# Editing a minibinder against hemagglutinin

The target is a hemagglutinin from Gammaproteobacteria, possibly a single domain of it.

Target sequence: MKEFLTQPGFGAQIKNSTQKTSQIYQGQSVYKANNNIGQVIKKGDQLYLDGQHKNHLEVFDNKGKFKAVLNLDGTVNQPKTDAAKGRKL

Starting minibinder: SVEELMQNYLNFVRKSAEKSIEQVLGKGLSEKEVEEKAEELIRNYYETLDEFIEDNAEELSEKDVKELRKELKKIMKDFRKELFYRWRLLQ

Modelled complex:
Amino acid sequence: MKEFLTQPGFGAQIKNSTQKTSQIYQGQSVYKANNNIGQVIKKGDQLYLDGQHKNHLEVFDNKGKFKAVLNLDGTVNQPKTDAAKGRKL
Amino acid sequence: SVEELMQNYLNFVRKSAEKSIEQVLGKGLSEKEVEEKAEELIRNYYETLDEFIEDNAEELSEKDVKELRKELKKIMKDFRKELFYRWRLLQ
């Protein structure tokens, strides 16, 4: 997560618009959006960096319901989004 | 209080670890794959502890940090034991 948040572009946007929470999911800190970020992430949504090499961002709503998987450039990864339906924080 | 801060953190780890066990067991993995996933998760939990210690460095004494590391080690030992115990039951 820290390496991604230091990148220019989408990483910087996420860093500036989210806050680390006390919640842990699969051993990783969960971040909460302070405002809308692009078209997918809404204020209150919850994020964590997913994948074996931490190369995708998983988005959940404020109740922990799965919304989407994003690539690290902020675009929707539709195959991974479809495969992740039903996940819950 | 510092004790409440530490116990709240450790409780988040325990809840996360239980959910991680359920998710790993749901994947139909071989014993080797379970071991690899367990090692990955344990590294993540230690990394998150280091972040917690950094974020709260002004509030945590050296004694507090030693207690946190000791408790996390115990939680991770129990996590690994429970994961493999439950994995064997599914075979």
């Amino acid at each position: 997560m820290k390496e991604f948040l230091t990148q220019p572009g989408f990483g910087a946007q996420i860093k500036n618009s989210t806050q680390k929470t006390s919640q842990i999911y699969q051993g990783q800190s969960v971040y909460k959006a302070n405002n809308n970020i692009g078209q997918v992430i809404k204020k209150g949504d919850q994020l964590y960096l997913d994948g074996q090499h931490k190369n995708h961002l998983e988005v959940f709503d404020n109740k922990g319901k799965f919304k989407a998987v994003l690539n690290l450039d902020g675009t929707v990864n539709q195959p991974k989004t479809d495969a992740a339906k039903g996940r819950k924080l | 209080s510092v004790e409440e801060l530490m116990q709240n953190y450790l409780n988040f780890v325990r809840k996360s670890a239980e959910k991680s066990i359920e998710q790993v067991l749901g994947k139909g993995l071989s014993e080797k794959e379970v071991e690899e996933k367990a090692e990955e998760l344990i590294r993540n939990y230690y990394e998150t502890l280091d972040e917690f210690i950094e974020d709260n460095a002004e509030e945590l004494s050296e004694k507090d940090v030693k207690e946190l590391r000791k408790e996390l080690k115990k939680i991770m030992k129990d996590f690994r034991k429970e994961l493999f115990y439950r994995w064997r039951l599914l075979q």

All structures and binding outcomes here are computer predictions, not lab measurements.

Trial 1. Problem: Gln23, in the binder's first helix, hydrogen-bonds to target Tyr25 and Gln26 and rests against the tyrosine. Would Gln23Ile make the binder better? Solution: Probably, yes, and by a wide margin. Ile23 trades the hydrogen bonds for packing against both residues, while binder Asn44 lets go of target Gln26 and Gln28. A nonpolar side chain likely suits the surface beside the aromatic ring. This design becomes the baseline, the best so far, on which further edits are made.

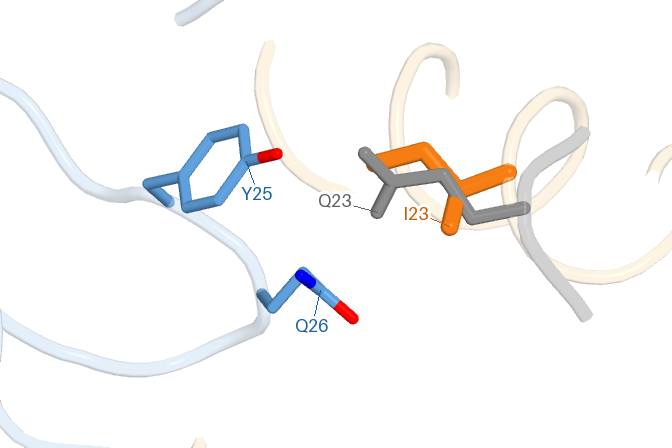
Gln23Ile, with the old side chain in gray, the new one in orange, and target Tyr25 and Gln26 in blue. Dashes in these pictures mark polar contacts in a single prediction; the text follows the consensus of the predictions, so the two can differ.

Trial 2. Problem: Binder Asn44 lies against target Gly27 and Gly51, hydrogen-bonding to the Gly51 backbone and Lys54. Binder Glu62 has no lasting target contact. How is binding affected by Asn44Thr with Glu62Lys? Solution: Very negatively, the prediction says, so both edits are dropped. No reliable bound arrangement emerges. Threonine branches close to the backbone and may fit poorly against the glycines, though the charge reversal could also matter.

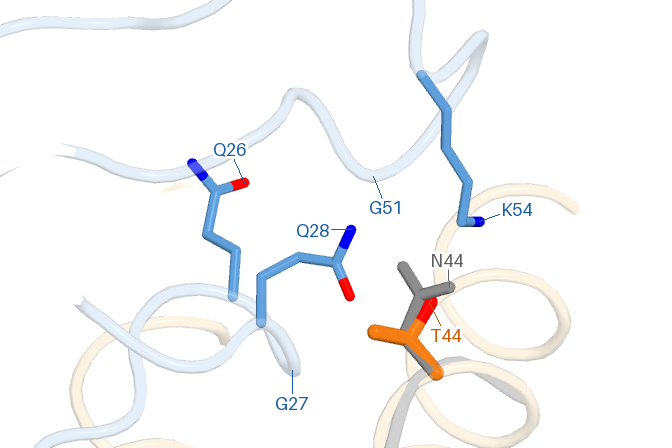
Asn44Thr overlaid on the baseline pose, near target Gly27, Gly51 and Lys54.

Trial 3. Problem: Glu40, in the binder's second helix, leans on target Gln52. Is the Glu40Arg variant better, worse or the same as the baseline? Solution: Much worse, as predicted binding goes, and the baseline stays. The binder's placement becomes uncertain, leaving no contacts to explain the loss. The long, positive side chain seems hard to accommodate with the rest of this interface unchanged.

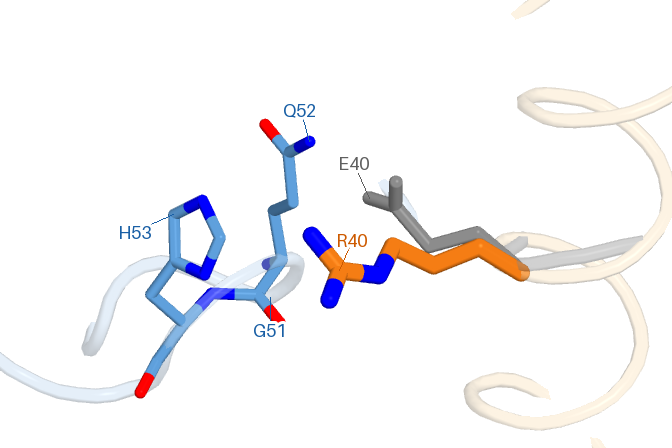
Glu40Arg overlaid on the baseline pose, beside target Gly51, Gln52 and His53.

Trial 4. Problem: Binder Phe12 covers target Ser22 and Gln23, while binder Asn44 meets target Gly27, Gly51 and Lys54. Would Phe12Ile with Asn44Asp improve the binder? Solution: Probably not; it looks worse, and neither edit is kept. The binder docks differently, with Asp44 hydrogen-bonding to target Asn77 and touching Pro79, and binder Ile12 grazing target Asp82 and Ala83. These contacts apparently make a poor substitute for the original ones.

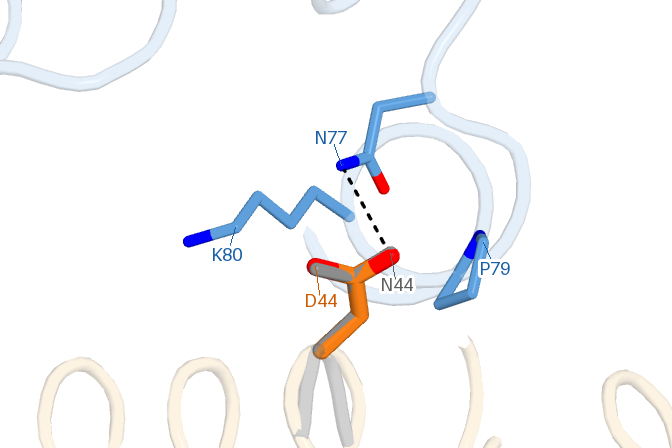
Asn44Asp with the earlier binder overlaid on the new pose, near target Asn77, Pro79 and Lys80.

Trial 5. Problem: Binder Glu40 touches target Gln52, and binder Glu54 forms a salt bridge with target Lys2. What do Glu40Asp and Glu54Asp do to binding? Solution: They are predicted to weaken it, so the baseline holds. Each aspartate only brushes its partner, probably because it is one carbon shorter. Elsewhere, binder Lys37 gains a hydrogen bond to target Gln52, binder Glu51 meets target Lys2, and binder Lys27 approaches the similarly charged target Arg87.

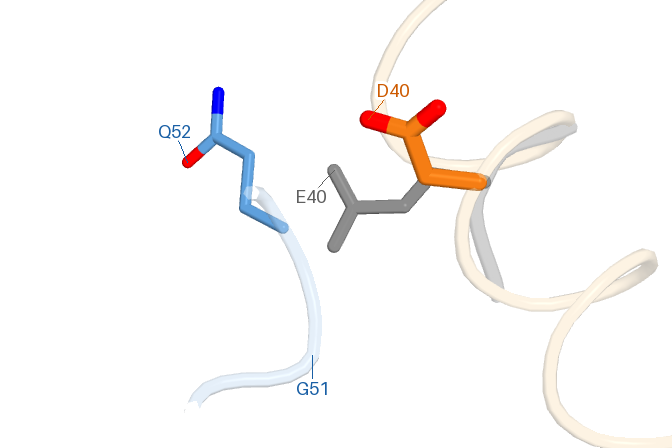
Glu40Asp beside target Gly51 and Gln52.

Trial 6. Problem: Binder Ser16 sits against target Ile24 and hydrogen-bonds to its backbone, while binder Glu47 makes a salt bridge with target Lys54. Is Ser16Leu with Glu47Lys better, worse or the same? Solution: Far worse in the prediction, and both edits are discarded. The variant finds no convincing position. Leucine lacks serine's hydroxyl, and lysine turns an attractive charge pair into a repulsive one, so either could be responsible.

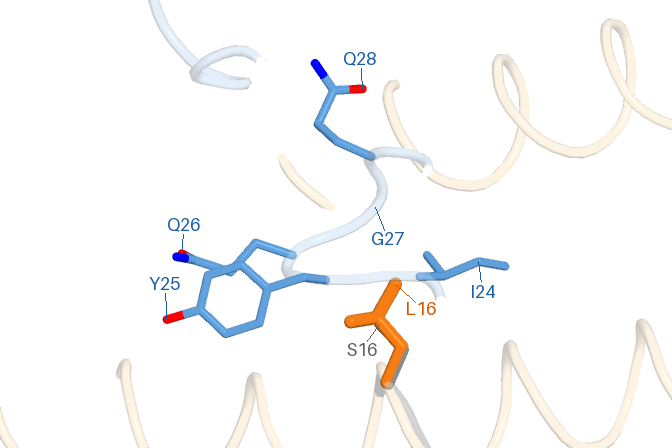
Ser16Leu overlaid on the baseline pose, along target Ile24 through Gln28.

Trial 7. Problem: Binder Val13 just reaches target Ile24, the residue whose backbone binder Ser16 holds. Would Val13Tyr with Ser16Tyr make the binder better? Solution: Probably not; it looks much worse, and the baseline is unchanged. There is no dependable pose to inspect, but two large rings may crowd the target loop that the first helix approaches so closely.

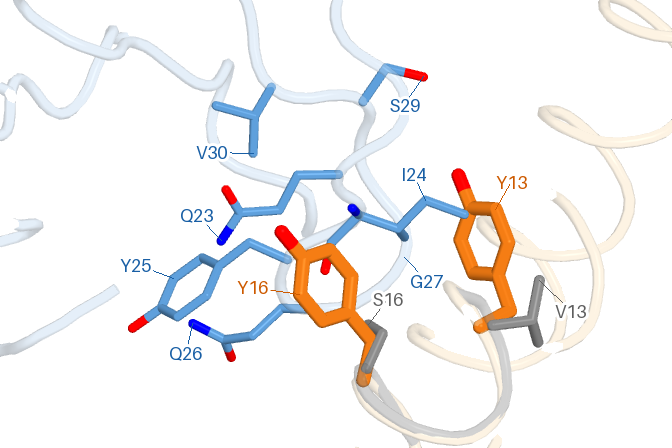
Val13Tyr and Ser16Tyr overlaid on the baseline pose, near target Gln23 through Gly27.

Trial 8. Problem: Tyr45, in the binder's second helix, presses against target Ile24 and Gly27. How is binding affected by Tyr45Gln? Solution: Negatively, with a large predicted loss, so the tyrosine stays. The variant cannot be placed with confidence. This single edit suggests that the broad aromatic ring supplies packing that a flexible, polar glutamine cannot.

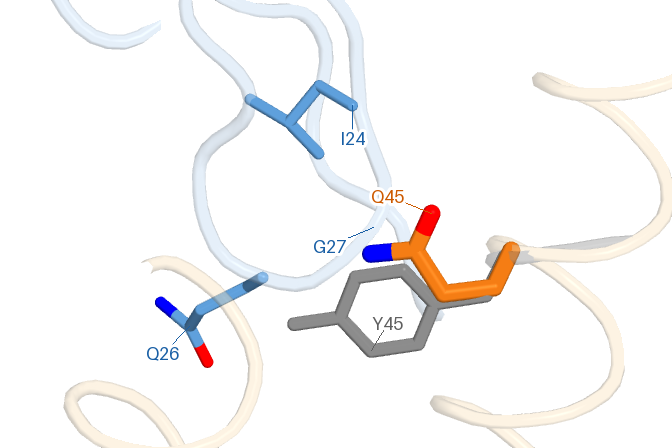
Tyr45Gln overlaid on the baseline pose, beside target Ile24, Gln26 and Gly27.

Trial 9. Problem: Binder Ile23 rests on target Tyr25 and Gln26, and binder Lys37 skims that same glutamine. How does Ile23Lys with Lys37Glu compare with the baseline? Solution: It is predicted to bind far worse and is set aside. No clear docking arrangement appears. Putting a charge where isoleucine packs is a plausible cause, consistent with trial 1, although the effect of Lys37Glu cannot be separated.

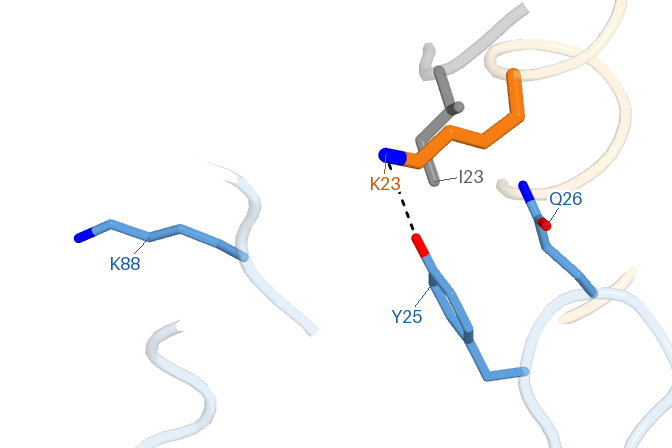
Ile23Lys with target Tyr25, Gln26 and Lys88.

Trial 10. Problem: Binder Ser20 makes glancing contact with target Gln26, and binder Glu40 lies against target Gln52. Would Ser20Asn with Glu40Trp help? Solution: Probably not; it looks much worse, and neither edit survives. The bound position is unresolved. Both replacements add bulk, which may be hard to fit against these target loops.

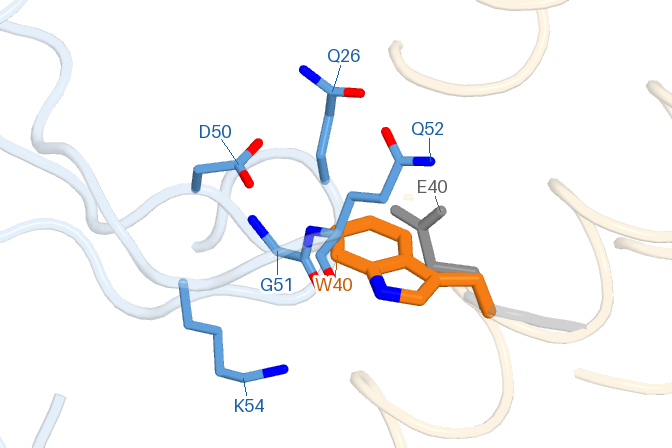
Glu40Trp overlaid on the baseline pose, near target Gln26, Gly51, Gln52 and Lys54.

Trial 11. Problem: Binder Thr48 touches target Ile24 and hydrogen-bonds to the Gly27 backbone, while binder Glu40 still meets target Gln52. How is binding affected by Glu40Arg with Thr48Asn? Solution: Positively, according to the prediction, and both edits enter the baseline. Arg40 lies along target Gln52 and hydrogen-bonds to its backbone, Asn48 bonds to target Ser29, and binder Asn44 loses its bond to target Lys54. Since Glu40Arg alone fares badly in trial 3, Thr48Asn makes the difference here, perhaps by supplying a new polar anchor. Whether it would help without Arg40 is untested.

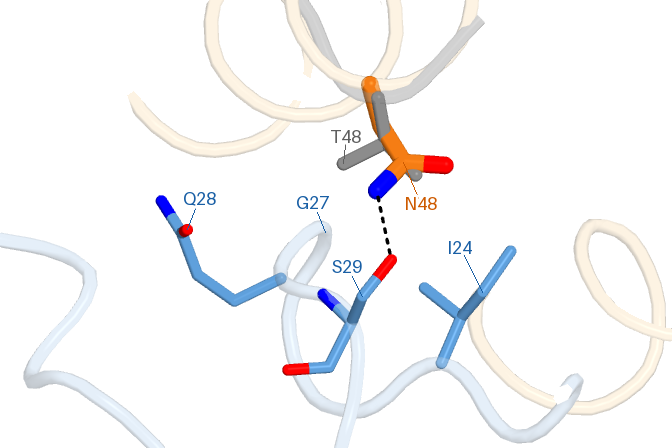
Thr48Asn with target Ile24, Gly27, Gln28 and Ser29.

Trial 12. Problem: Binder Phe12 contacts target Ser22 and Gln23, and binder Ser16 bonds to the backbone of target Ile24. Is Phe12Leu with Ser16Ile better, worse or the same as the new baseline? Solution: Its computed binding is much worse, so both edits are dropped. No trustworthy pose results. Isoleucine adds bulk and removes the hydroxyl at position 16, a likely liability, though Leu12 may contribute.

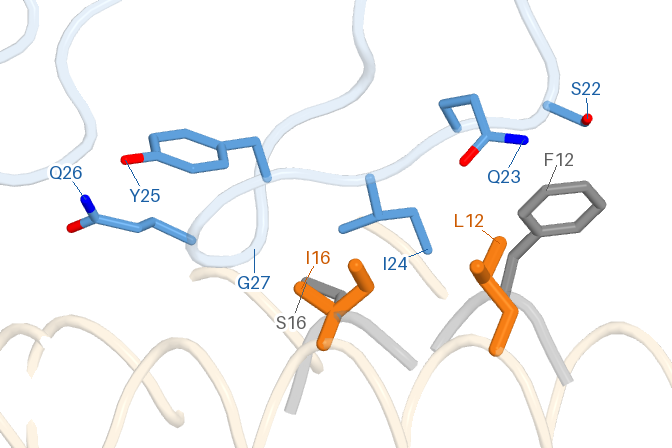
Phe12Leu and Ser16Ile along target Ser22 through Gly27.

Trial 13. Problem: Binder Asn44 now touches target Gly27 and bonds to the Gly51 backbone, while binder Phe12 remains on target Ser22 and Gln23. Would Phe12Asn with Asn44Leu make the binder better? Solution: Probably, yes, and the baseline takes both edits. Asn12 hydrogen-bonds to the backbone of target Ser22, and Leu44 nestles against target Gly27, Gln28 and Gly51. Binder Asn48 also gains contact with target Ile24. An amide plausibly suits exposed backbone, and leucine may fill the space beside the glycines, but neither edit can be credited alone.

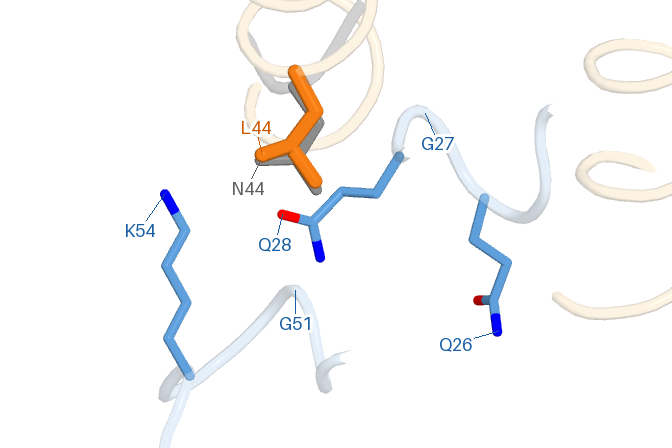
Asn44Leu with target Gln26, Gly27, Gln28, Gly51 and Lys54.

Trial 14. Problem: Binder Asn12 holds the backbone of target Ser22, and binder Leu44 covers target Gly27, Gln28 and Gly51. How does binding respond to Asn12Gln with Leu44Pro? Solution: It is predicted to fall sharply, and the baseline stands. Gln12 touches target Ser22 through Ile24 without the hydrogen bond, and Pro44 reaches only the two glycines. Binder Ser16 and Arg40 gain hydrogen bonds, but binder Leu41 loses target Gln26, and binder Tyr45 and Asn48 lose target Ile24. Proline may distort the second helix, which would account for the lost packing along it.

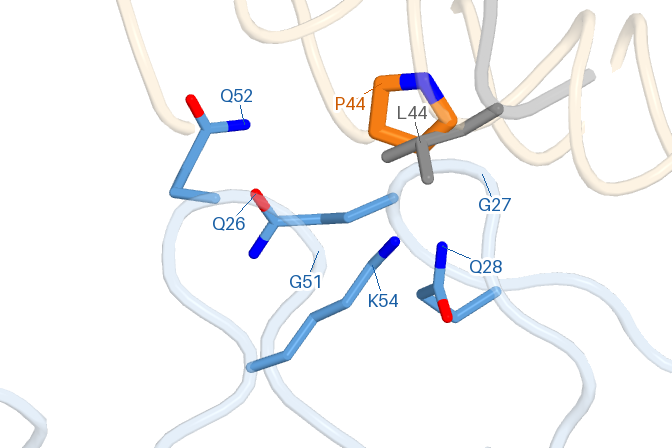
Leu44Pro near target Gln26, Gly27, Gln28, Gly51 and Gln52.

Trial 15. Problem: Binder Glu51 forms a salt bridge with target Lys20 and touches Lys2, which pairs with binder Glu54. Is Glu51Lys with Glu54Phe better, worse or the same? Solution: Far worse, by prediction, so the glutamates remain. The binder has no well-defined placement. The likely reason is electrostatic, since the edits remove two acidic partners and bring a positive charge toward the target's lysines.

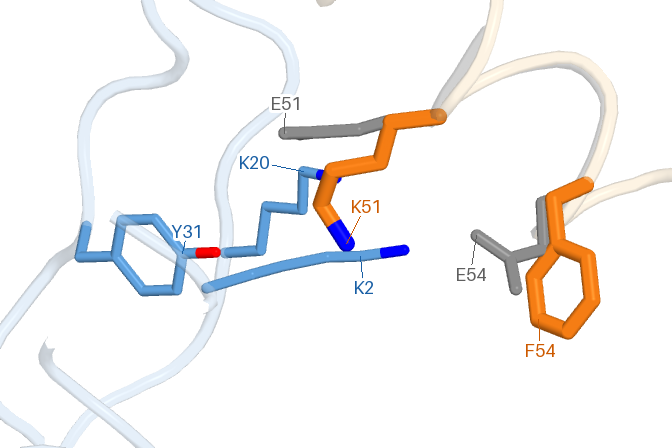
Glu51Lys and Glu54Phe overlaid on the baseline pose, near target Lys2, Lys20 and Tyr31.

Trial 16. Problem: Binder Ser16 hydrogen-bonds to the backbone of target Ile24, and binder Glu54 pairs with target Lys2. Would Ser16Met with Glu54Leu improve the binder? Solution: Probably not; it looks much worse, and neither edit is adopted. The modelled complex is too uncertain to read. Neither nonpolar side chain can reproduce the polar interaction it replaces, so either or both may explain the loss.

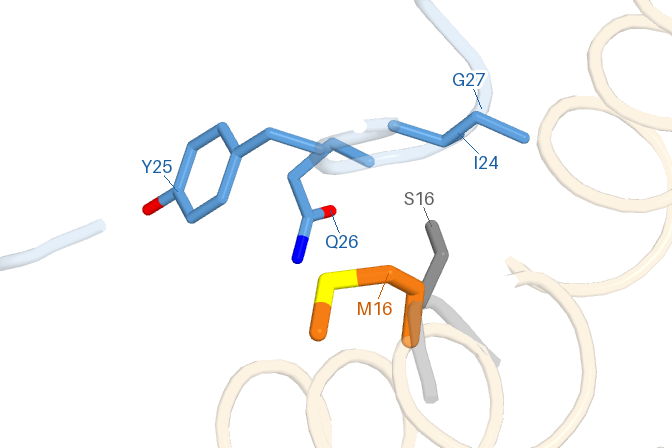
Ser16Met beside target Ile24, Tyr25, Gln26 and Gly27.

The best design overall comes from trial 13 and carries Phe12Asn, Gln23Ile, Glu40Arg, Asn44Leu and Thr48Asn. It is predicted to bind far better than the starting design, with a confidently modelled interface.

Final minibinder: SVEELMQNYLNNVRKSAEKSIEIVLGKGLSEKEVEEKAERLIRLYYENLDEFIEDNAEELSEKDVKELRKELKKIMKDFRKELFYRWRLLQ

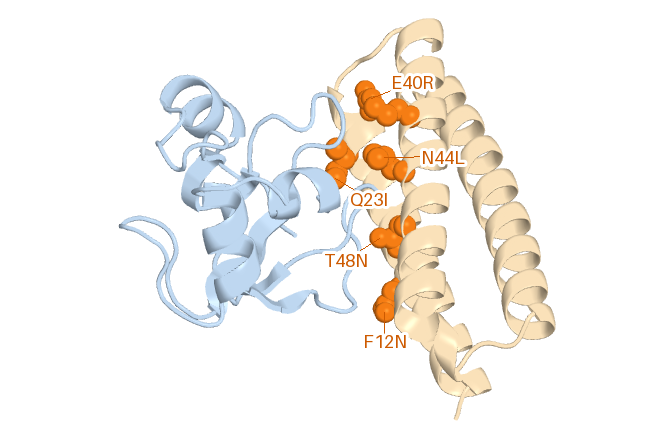
The final complex, with the target in pale blue, the binder in pale orange, and side chains that differ from the start as orange spheres.

The predictions favor a binder whose first two helices fit closely around the target loop from Ser22 to Ser29. Packing comes from nonpolar Ile23 and aromatic Tyr45 on the binder, each supported by a single-edit trial, alongside Tyr9, Lys19, Leu41 and Leu44. Compact polar side chains supply hydrogen bonds, with binder Asn12 and Ser16 reaching the loop's backbone and Asn48 reaching target Ser29. Binder Arg40, beside target Gln52, is favored only in designs that also carry Asn48.

The predictions also favor acidic residues along the second helix, where binder Glu47 pairs with target Lys54, binder Glu51 and Asp55 with target Lys20, and binder Glu54 with target Lys2. On the binder, they argue against giving up the ring at 45 and, less directly because those edits come in pairs, against bulk at 16, a positive charge at 23, proline at 44, and shortening, neutralizing or reversing the acids that meet the target's lysines.